Client: The target is ribosome maturation factor RimP from Bacteroidota: MNLKEQIVDLVSSKLEGTENFLVEVKVSPSKIIVSLDNPKGMKLDDCVSINRFLQQELENTDVFVKHELEVGSPGMEEPLKVLKQFHKRIGQKVSVLTFDGLKRTGTLLGADEKLLMLEEEVSVKTGKKKEIQKSRVEIPFDQIKETKVNFSFDKII

The starting minibinder is: SKKEAFEKLMALIAEVQNTKDKKELEKLLEKLKEIRKEYNGEISPALKRLMDKLKIFIEYAIKNNGQVEGHDEWLMDMYQQLVAIKKQQ

Structure prediction before any mutation:
Amino acid sequence: MNLKEQIVDLVSSKLEGTENFLVEVKVSPSKIIVSLDNPKGMKLDDCVSINRFLQQELENTDVFVKHELEVGSPGMEEPLKVLKQFHKRIGQKVSVLTFDGLKRTGTLLGADEKLLMLEEEVSVKTGKKKEIQKSRVEIPFDQIKETKVNFSFDKII
Amino acid sequence: SKKEAFEKLMALIAEVQNTKDKKELEKLLEKLKEIRKEYNGEISPALKRLMDKLKIFIEYAIKNNGQVEGHDEWLMDMYQQLVAIKKQQ
């Protein structure tokens, strides 16, 4: 069992019975990054707890002599990766980039293993006026390159 | 010490995350000011800028009764920046 698989197994077991879920484990020569999330928002205390847990479980190894451990959540600019992240973001504005290069923006209405449902907003010109039209579209996940959340508070910081 | 300052700031960010009440947030803002004053000579320019970001966040949260879009995402981002600054020092 390689190191990545071992960390996935340890973290997944520790998260059992909680609403916290694993997004990703990245292992590089110098660093291990464990990304977690939660439907109601990822708590810093829980990231600290998982960090401490991994340090304890692997303390009799050289893993953390060779690798720095980082436990956190995906950055605001990172694409959504697992289905539970899409479910967390239902009702929020997202941008969906498809492999054909088309970018669609709207409110995330739902997602399953096969489809993303979006309420797309499109500006259309009616005579001399510009109007916003809303339409529901279903986009197969196999056509989606990435989906990102459009946070409205970017201007605060 | 620098270690003490980082520990207090990491704890403070977690407290802010768990606090929605305006009066409690005001106490946390004062706590940030106390940390800034107590450790002034041990705080790098990068850490001062992060503390300024946290101050602005708390003030905004107070103004909006703890209702901030991306609340946990902003605080996680600041925490991760704090960890990165600690590693550089």

Consultant: All structures and outcomes here are computed predictions, with no laboratory measurement behind them.

Client: Changing the binder's glutamate 69 to arginine makes a better binder. Agree or disagree?

Consultant: Disagree; it's predicted to be about equal. This loop residue gives up a hydrogen bond to the target's Ser152 and only grazes Ile156. Other binder residues gain contact with Phe153 and lose it with Ile157, perhaps an even trade. The starting sequence stays as the working design.

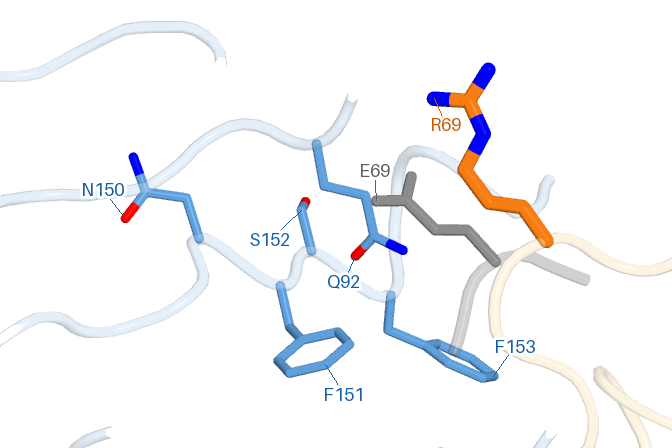
Glutamate 69 to arginine near the target's Phe151, Ser152 and Phe153, with the old side chain gray, the new one orange and target residues blue. Throughout, dashed lines are the polar contacts of just the one model drawn; the text goes by what most predictions agree on, which may be fewer bonds.

Client: Does leucine 75 to lysine, with tyrosine 79 to glutamate, weaken binding?

Consultant: Yes, greatly, in the prediction. Both sit in the binder's fourth helix. Tyr79 rests against the target's Leu44, which glutamate hardly reaches, while neither residue at 75 makes steady contact. The binder's Gln17 also loses its hydrogen bonds to the target's Met42 and Leu44 backbone. Charges may suit this hydrophobic patch poorly.

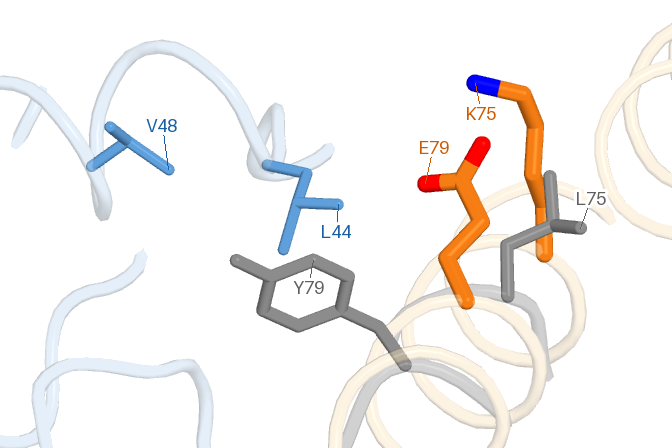
Leucine 75 to lysine and tyrosine 79 to glutamate, with the target's Leu44 and Val48.

Client: Briefly: leucine 75 to arginine plus tyrosine 79 to arginine, and binding?

Consultant: Expected to impair it severely. Arg79 still lies against the target's Leu44, and Arg75 brushes Met42 and Leu44, but the binder's Gln17 again loses its backbone bonds. Touching Leu44 seems insufficient when the surrounding fit shifts.

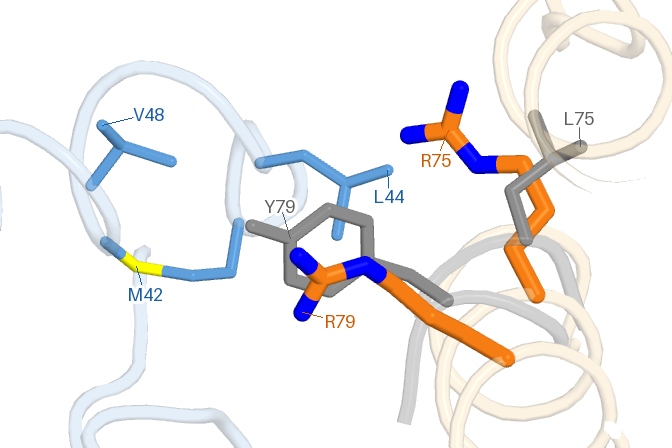
Leucine 75 to arginine and tyrosine 79 to arginine, with the target's Met42, Leu44 and Val48.

Client: With leucine 75 to methionine alone, does the variant bind more tightly than the working design?

Consultant: No, less tightly, as modelled. Neither side chain steadily touches the target, so direct contacts don't explain it. Elsewhere, binder contacts with the target's Phe151 and Ser152 drop away and others form. Leu75 may help position its own helix.

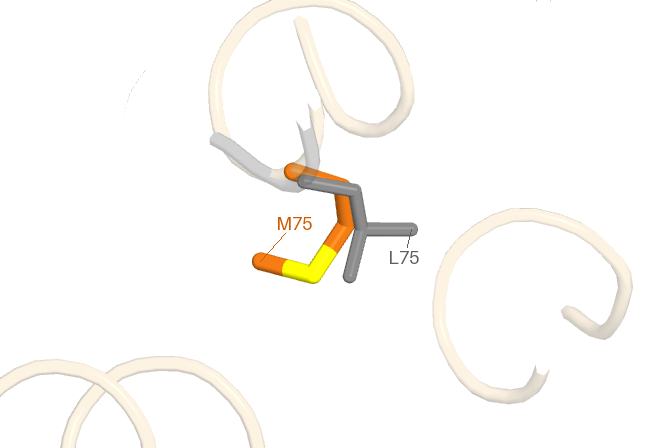
Leucine 75 to methionine, with no target residue close enough to draw.

Client: Claim: isoleucine 56 to arginine improves on the working design. Agreed?

Consultant: No, predicted binding is about level. Either side chain, in the binder's third helix, only skims the target's Ile156 and Ile157, so there is probably little to lose.

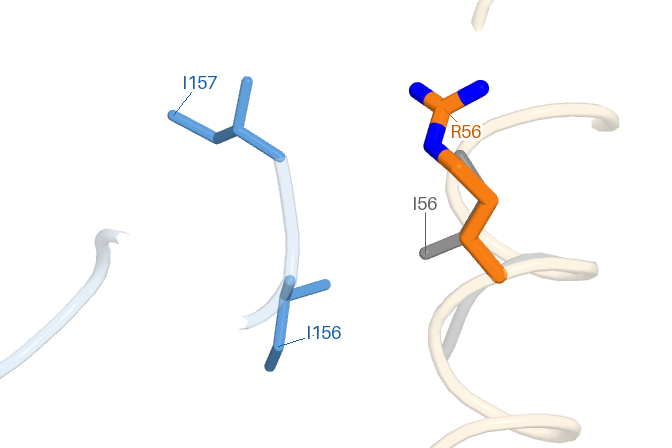
Isoleucine 56 to arginine, with the target's Ile156 and Ile157.

Client: Do glutamine 17 to alanine and tyrosine 60 to leucine together weaken binding?

Consultant: Yes, the computed loss is large. Gln17, in the binder's first helix, lies along the target's Lys43 and hydrogen-bonds to the Met42 and Leu44 backbone; alanine does neither. Leu60, in the third helix, keeps tyrosine's contact with the target's Ile156. That points toward Gln17, though the pairing leaves it unproven.

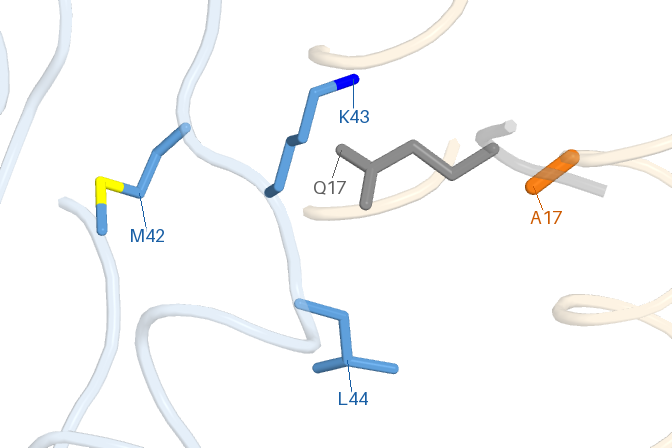
Glutamine 17 to alanine, with the target's Met42, Lys43 and Leu44.

Client: In short, what does glutamate 69 to phenylalanine do to binding?

Consultant: No real effect is predicted. The ring trades the hydrogen bond to the target's Ser152 for packing against Gln92, Val149 and Phe151, while other binder residues let go of Ile157. Gains and losses may cancel.

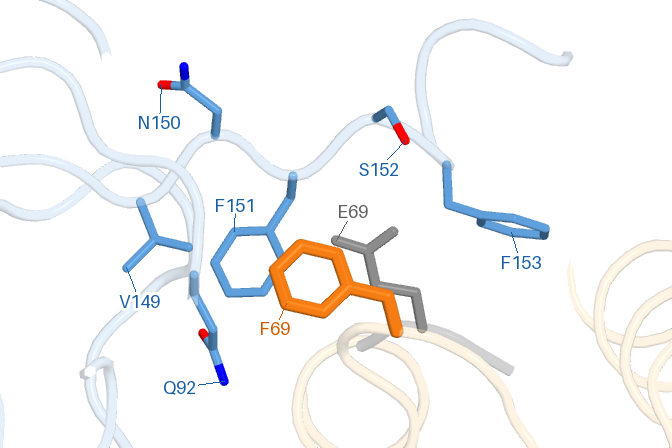
Glutamate 69 to phenylalanine, with the target's Gln92, Val149, Phe151 and Ser152.

Client: Is binding tighter with asparagine 18 to aspartate and glutamate 73 to asparagine?

Consultant: No, it's modelled as far weaker. Asp18, in the first helix, turns a glancing contact with the target's Asp45 into a meeting of negative charges. In the fourth helix, Glu73 forms salt bridges with the target's Lys88 and Arg89; neutral asparagine manages a hydrogen bond to Arg89 and loses contact with Phe151. Either change could hurt.

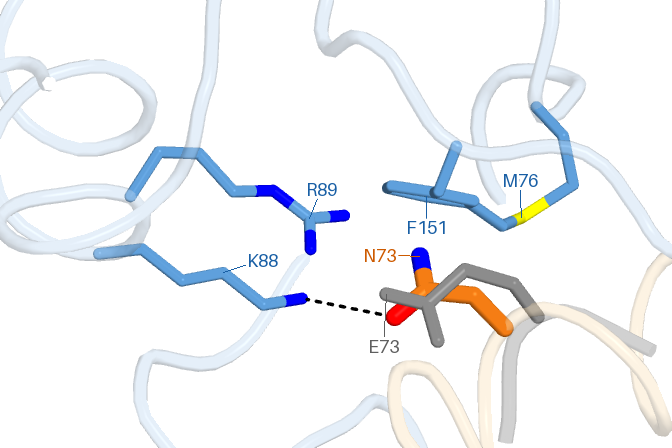
Glutamate 73 to asparagine, with the target's Met76, Lys88, Arg89 and Phe151.

Client: Tyrosine 60 to asparagine with leucine 75 to tyrosine gives a better binder. Agree or disagree?

Consultant: Disagree; it's predicted to bind much worse. Small, polar Asn60 scarcely reaches the target's Ile156, where the ring used to pack, and Tyr75 only grazes Leu44. Lost hydrophobic contact is a plausible cause, but so is replacing Leu75.

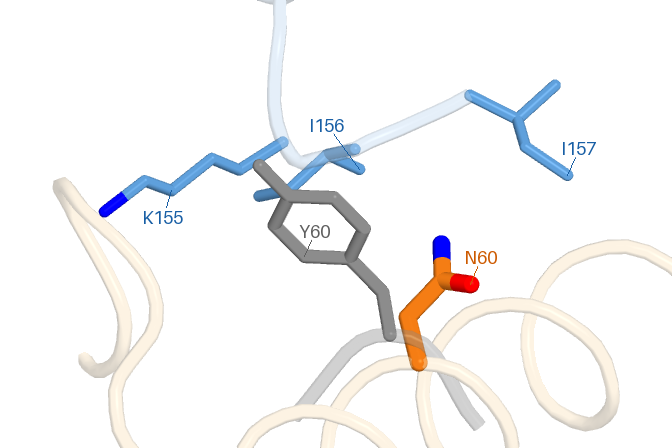
Tyrosine 60 to asparagine, with the target's Lys155, Ile156 and Ile157.

Client: Does isoleucine 13 to methionine, with tyrosine 79 to leucine, weaken binding?

Consultant: Yes, according to the prediction. Ile13, from the first helix, and Tyr79 both press on the target's Leu44. Leu79 maintains contact, but Met13 nearly loses it. Both replacements are hydrophobic, so shape probably matters too.

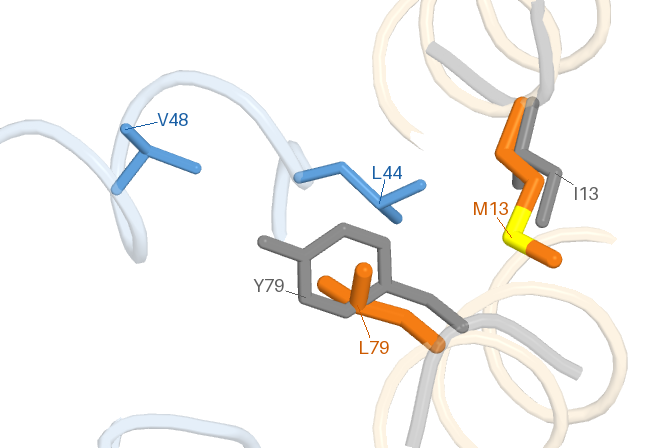
Isoleucine 13 to methionine and tyrosine 79 to leucine, with the target's Leu44 and Val48.

Client: Briefly: glutamate 69 to glutamine, and binding?

Consultant: Essentially no computed effect. Glutamine keeps the hydrogen bond to the target's Ser152, adds bonds to the Asn150 and Ser152 backbone, and touches Phe151. The extra contacts bring no evident gain, and the working design is still the starting sequence.

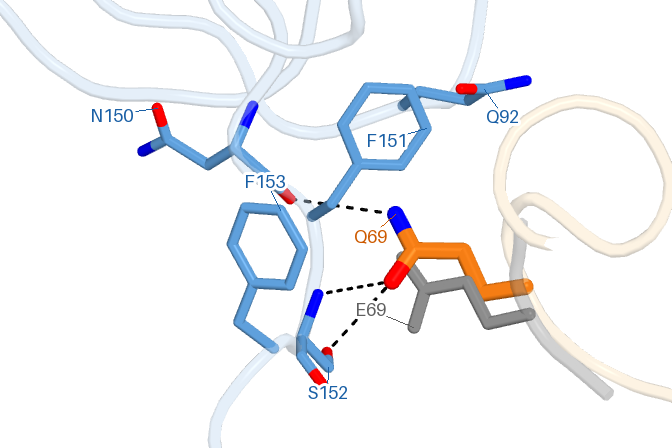
Glutamate 69 to glutamine, with the target's Asn150, Phe151 and Ser152.

Client: Does the alanine 14 to arginine variant bind more tightly than the working design?

Consultant: Yes, it's predicted to bind more tightly. From the first helix, alanine barely reaches the target's Leu44 and Asp45. Arginine lies against Leu44 and forms a salt bridge with Asp45. A long carbon chain with a positive tip seems well matched to these neighbors. Arg14 joins the working design.

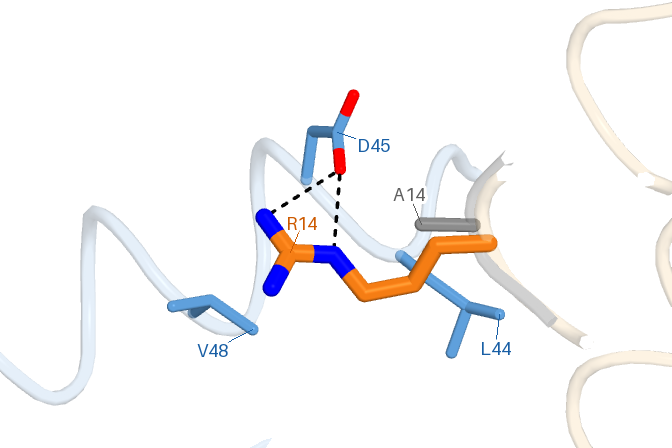
Alanine 14 to arginine, with the target's Leu44, Asp45 and Val48.

Client: Claim: valine 68 to isoleucine plus glutamate 73 to glutamine beats the working design. Agreed?

Consultant: No, it's expected to bind worse. In the binder's loop, Ile68 touches the target's Phe153 as valine does. Gln73 retains packing against the target's Met76 and Phe151 and hydrogen-bonds to Arg89 and the Pro74 backbone, but both salt bridges vanish. The missing charge is the likelier cause, though it isn't isolated.

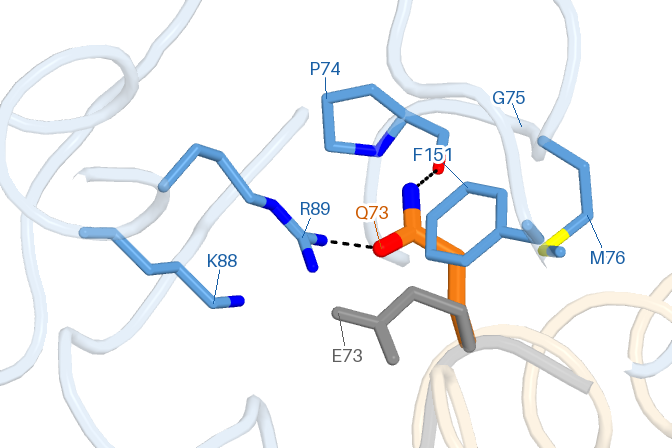
Glutamate 73 to glutamine, with the target's Pro74, Met76, Lys88, Arg89 and Phe151.

Client: Does glutamate 73 to aspartate, with lysine 87 to arginine, weaken binding?

Consultant: No, it strengthens it in the model. Asp73 keeps the salt bridges to the target's Lys88 and Arg89 and hydrogen-bonds to the Met42 backbone, while giving up packing against Met76 and Phe151. Further along the fourth helix, Arg87 pairs with the target's Glu70, where lysine paired with Glu68. Each also nears a like charge on the target, Asp37 and Lys31 respectively, and the binder's third helix gains contact with Phe153. The credit can't be divided, and both changes enter the working design.

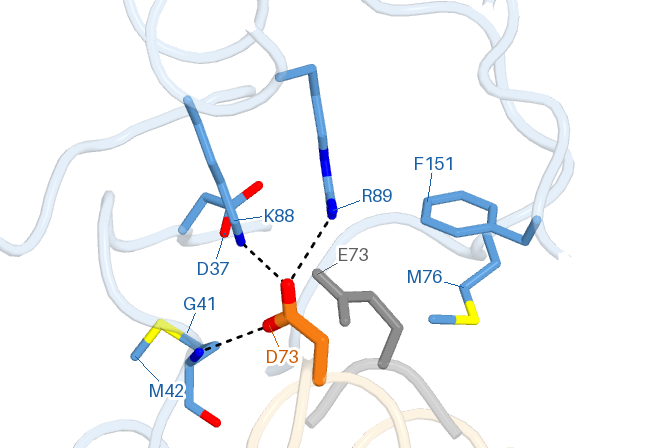
Glutamate 73 to aspartate, with the target's Asp37, Met42, Lys88 and Arg89.

Client: In short, aspartate 77 to tyrosine, and binding?

Consultant: Predicted to impair it. This fourth-helix position still touches the target's Met76 and gains a hydrogen bond to the target's Glu77, but the binder's Asp73 loses its bond to the Met42 backbone. The bulky ring may disturb the local fit, so Asp77 stays.

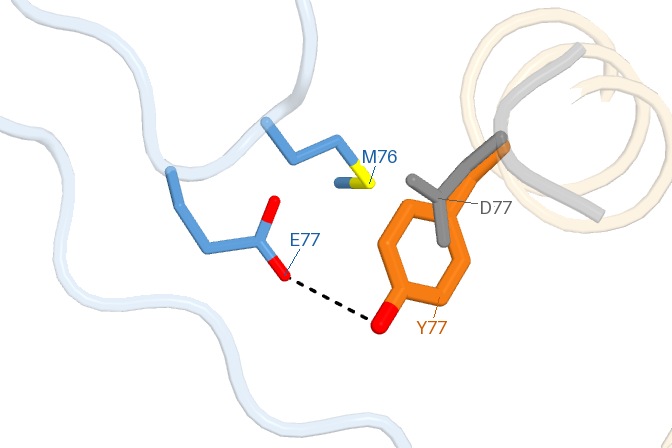
Aspartate 77 to tyrosine, with the target's Met76 and Glu77.

Client: Which design comes out best overall?

Consultant: The one combining alanine 14 to arginine, glutamate 73 to aspartate and lysine 87 to arginine. It's predicted to bind far better than the start, with a confidently modelled interface.

Its sequence is: SKKEAFEKLMALIREVQNTKDKKELEKLLEKLKEIRKEYNGEISPALKRLMDKLKIFIEYAIKNNGQVEGHDDWLMDMYQQLVAIKRQQ

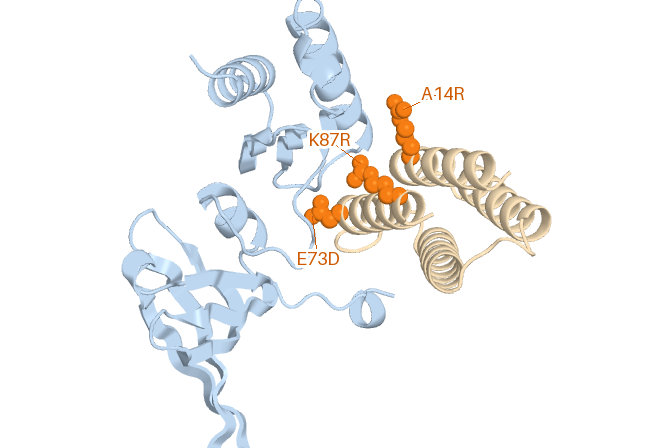
The final complex, with the target pale blue, the binder pale orange and side chains that differ from the start as orange spheres.

Client: What does this target want from a binder?

Consultant: The predictions favor hydrophobic cover for the target's Leu44, from binder residues such as Met76 and Tyr79, with Arg14 reaching Asp45 and Gln17 bonding to the nearby backbone. They favor an acid at binder position 73 facing Lys88 and Arg89, and, at least alongside Asp73, arginine at 87 facing Glu70. The binder's Asp72 pairs with Lys43, and its aromatic Phe57, Tyr60 and Trp74 meet the hydrophobic stretch from Phe151 to Ile157. Binder positions 56 and 69 look tolerant.

They disfavor replacing the binder's Leu75 or putting tyrosine at 77. With less certainty, because these changes come in pairs, they also argue against charge at 79, an acid at 18, a neutral residue at 73, methionine at 13, and smaller side chains at 17 or 60.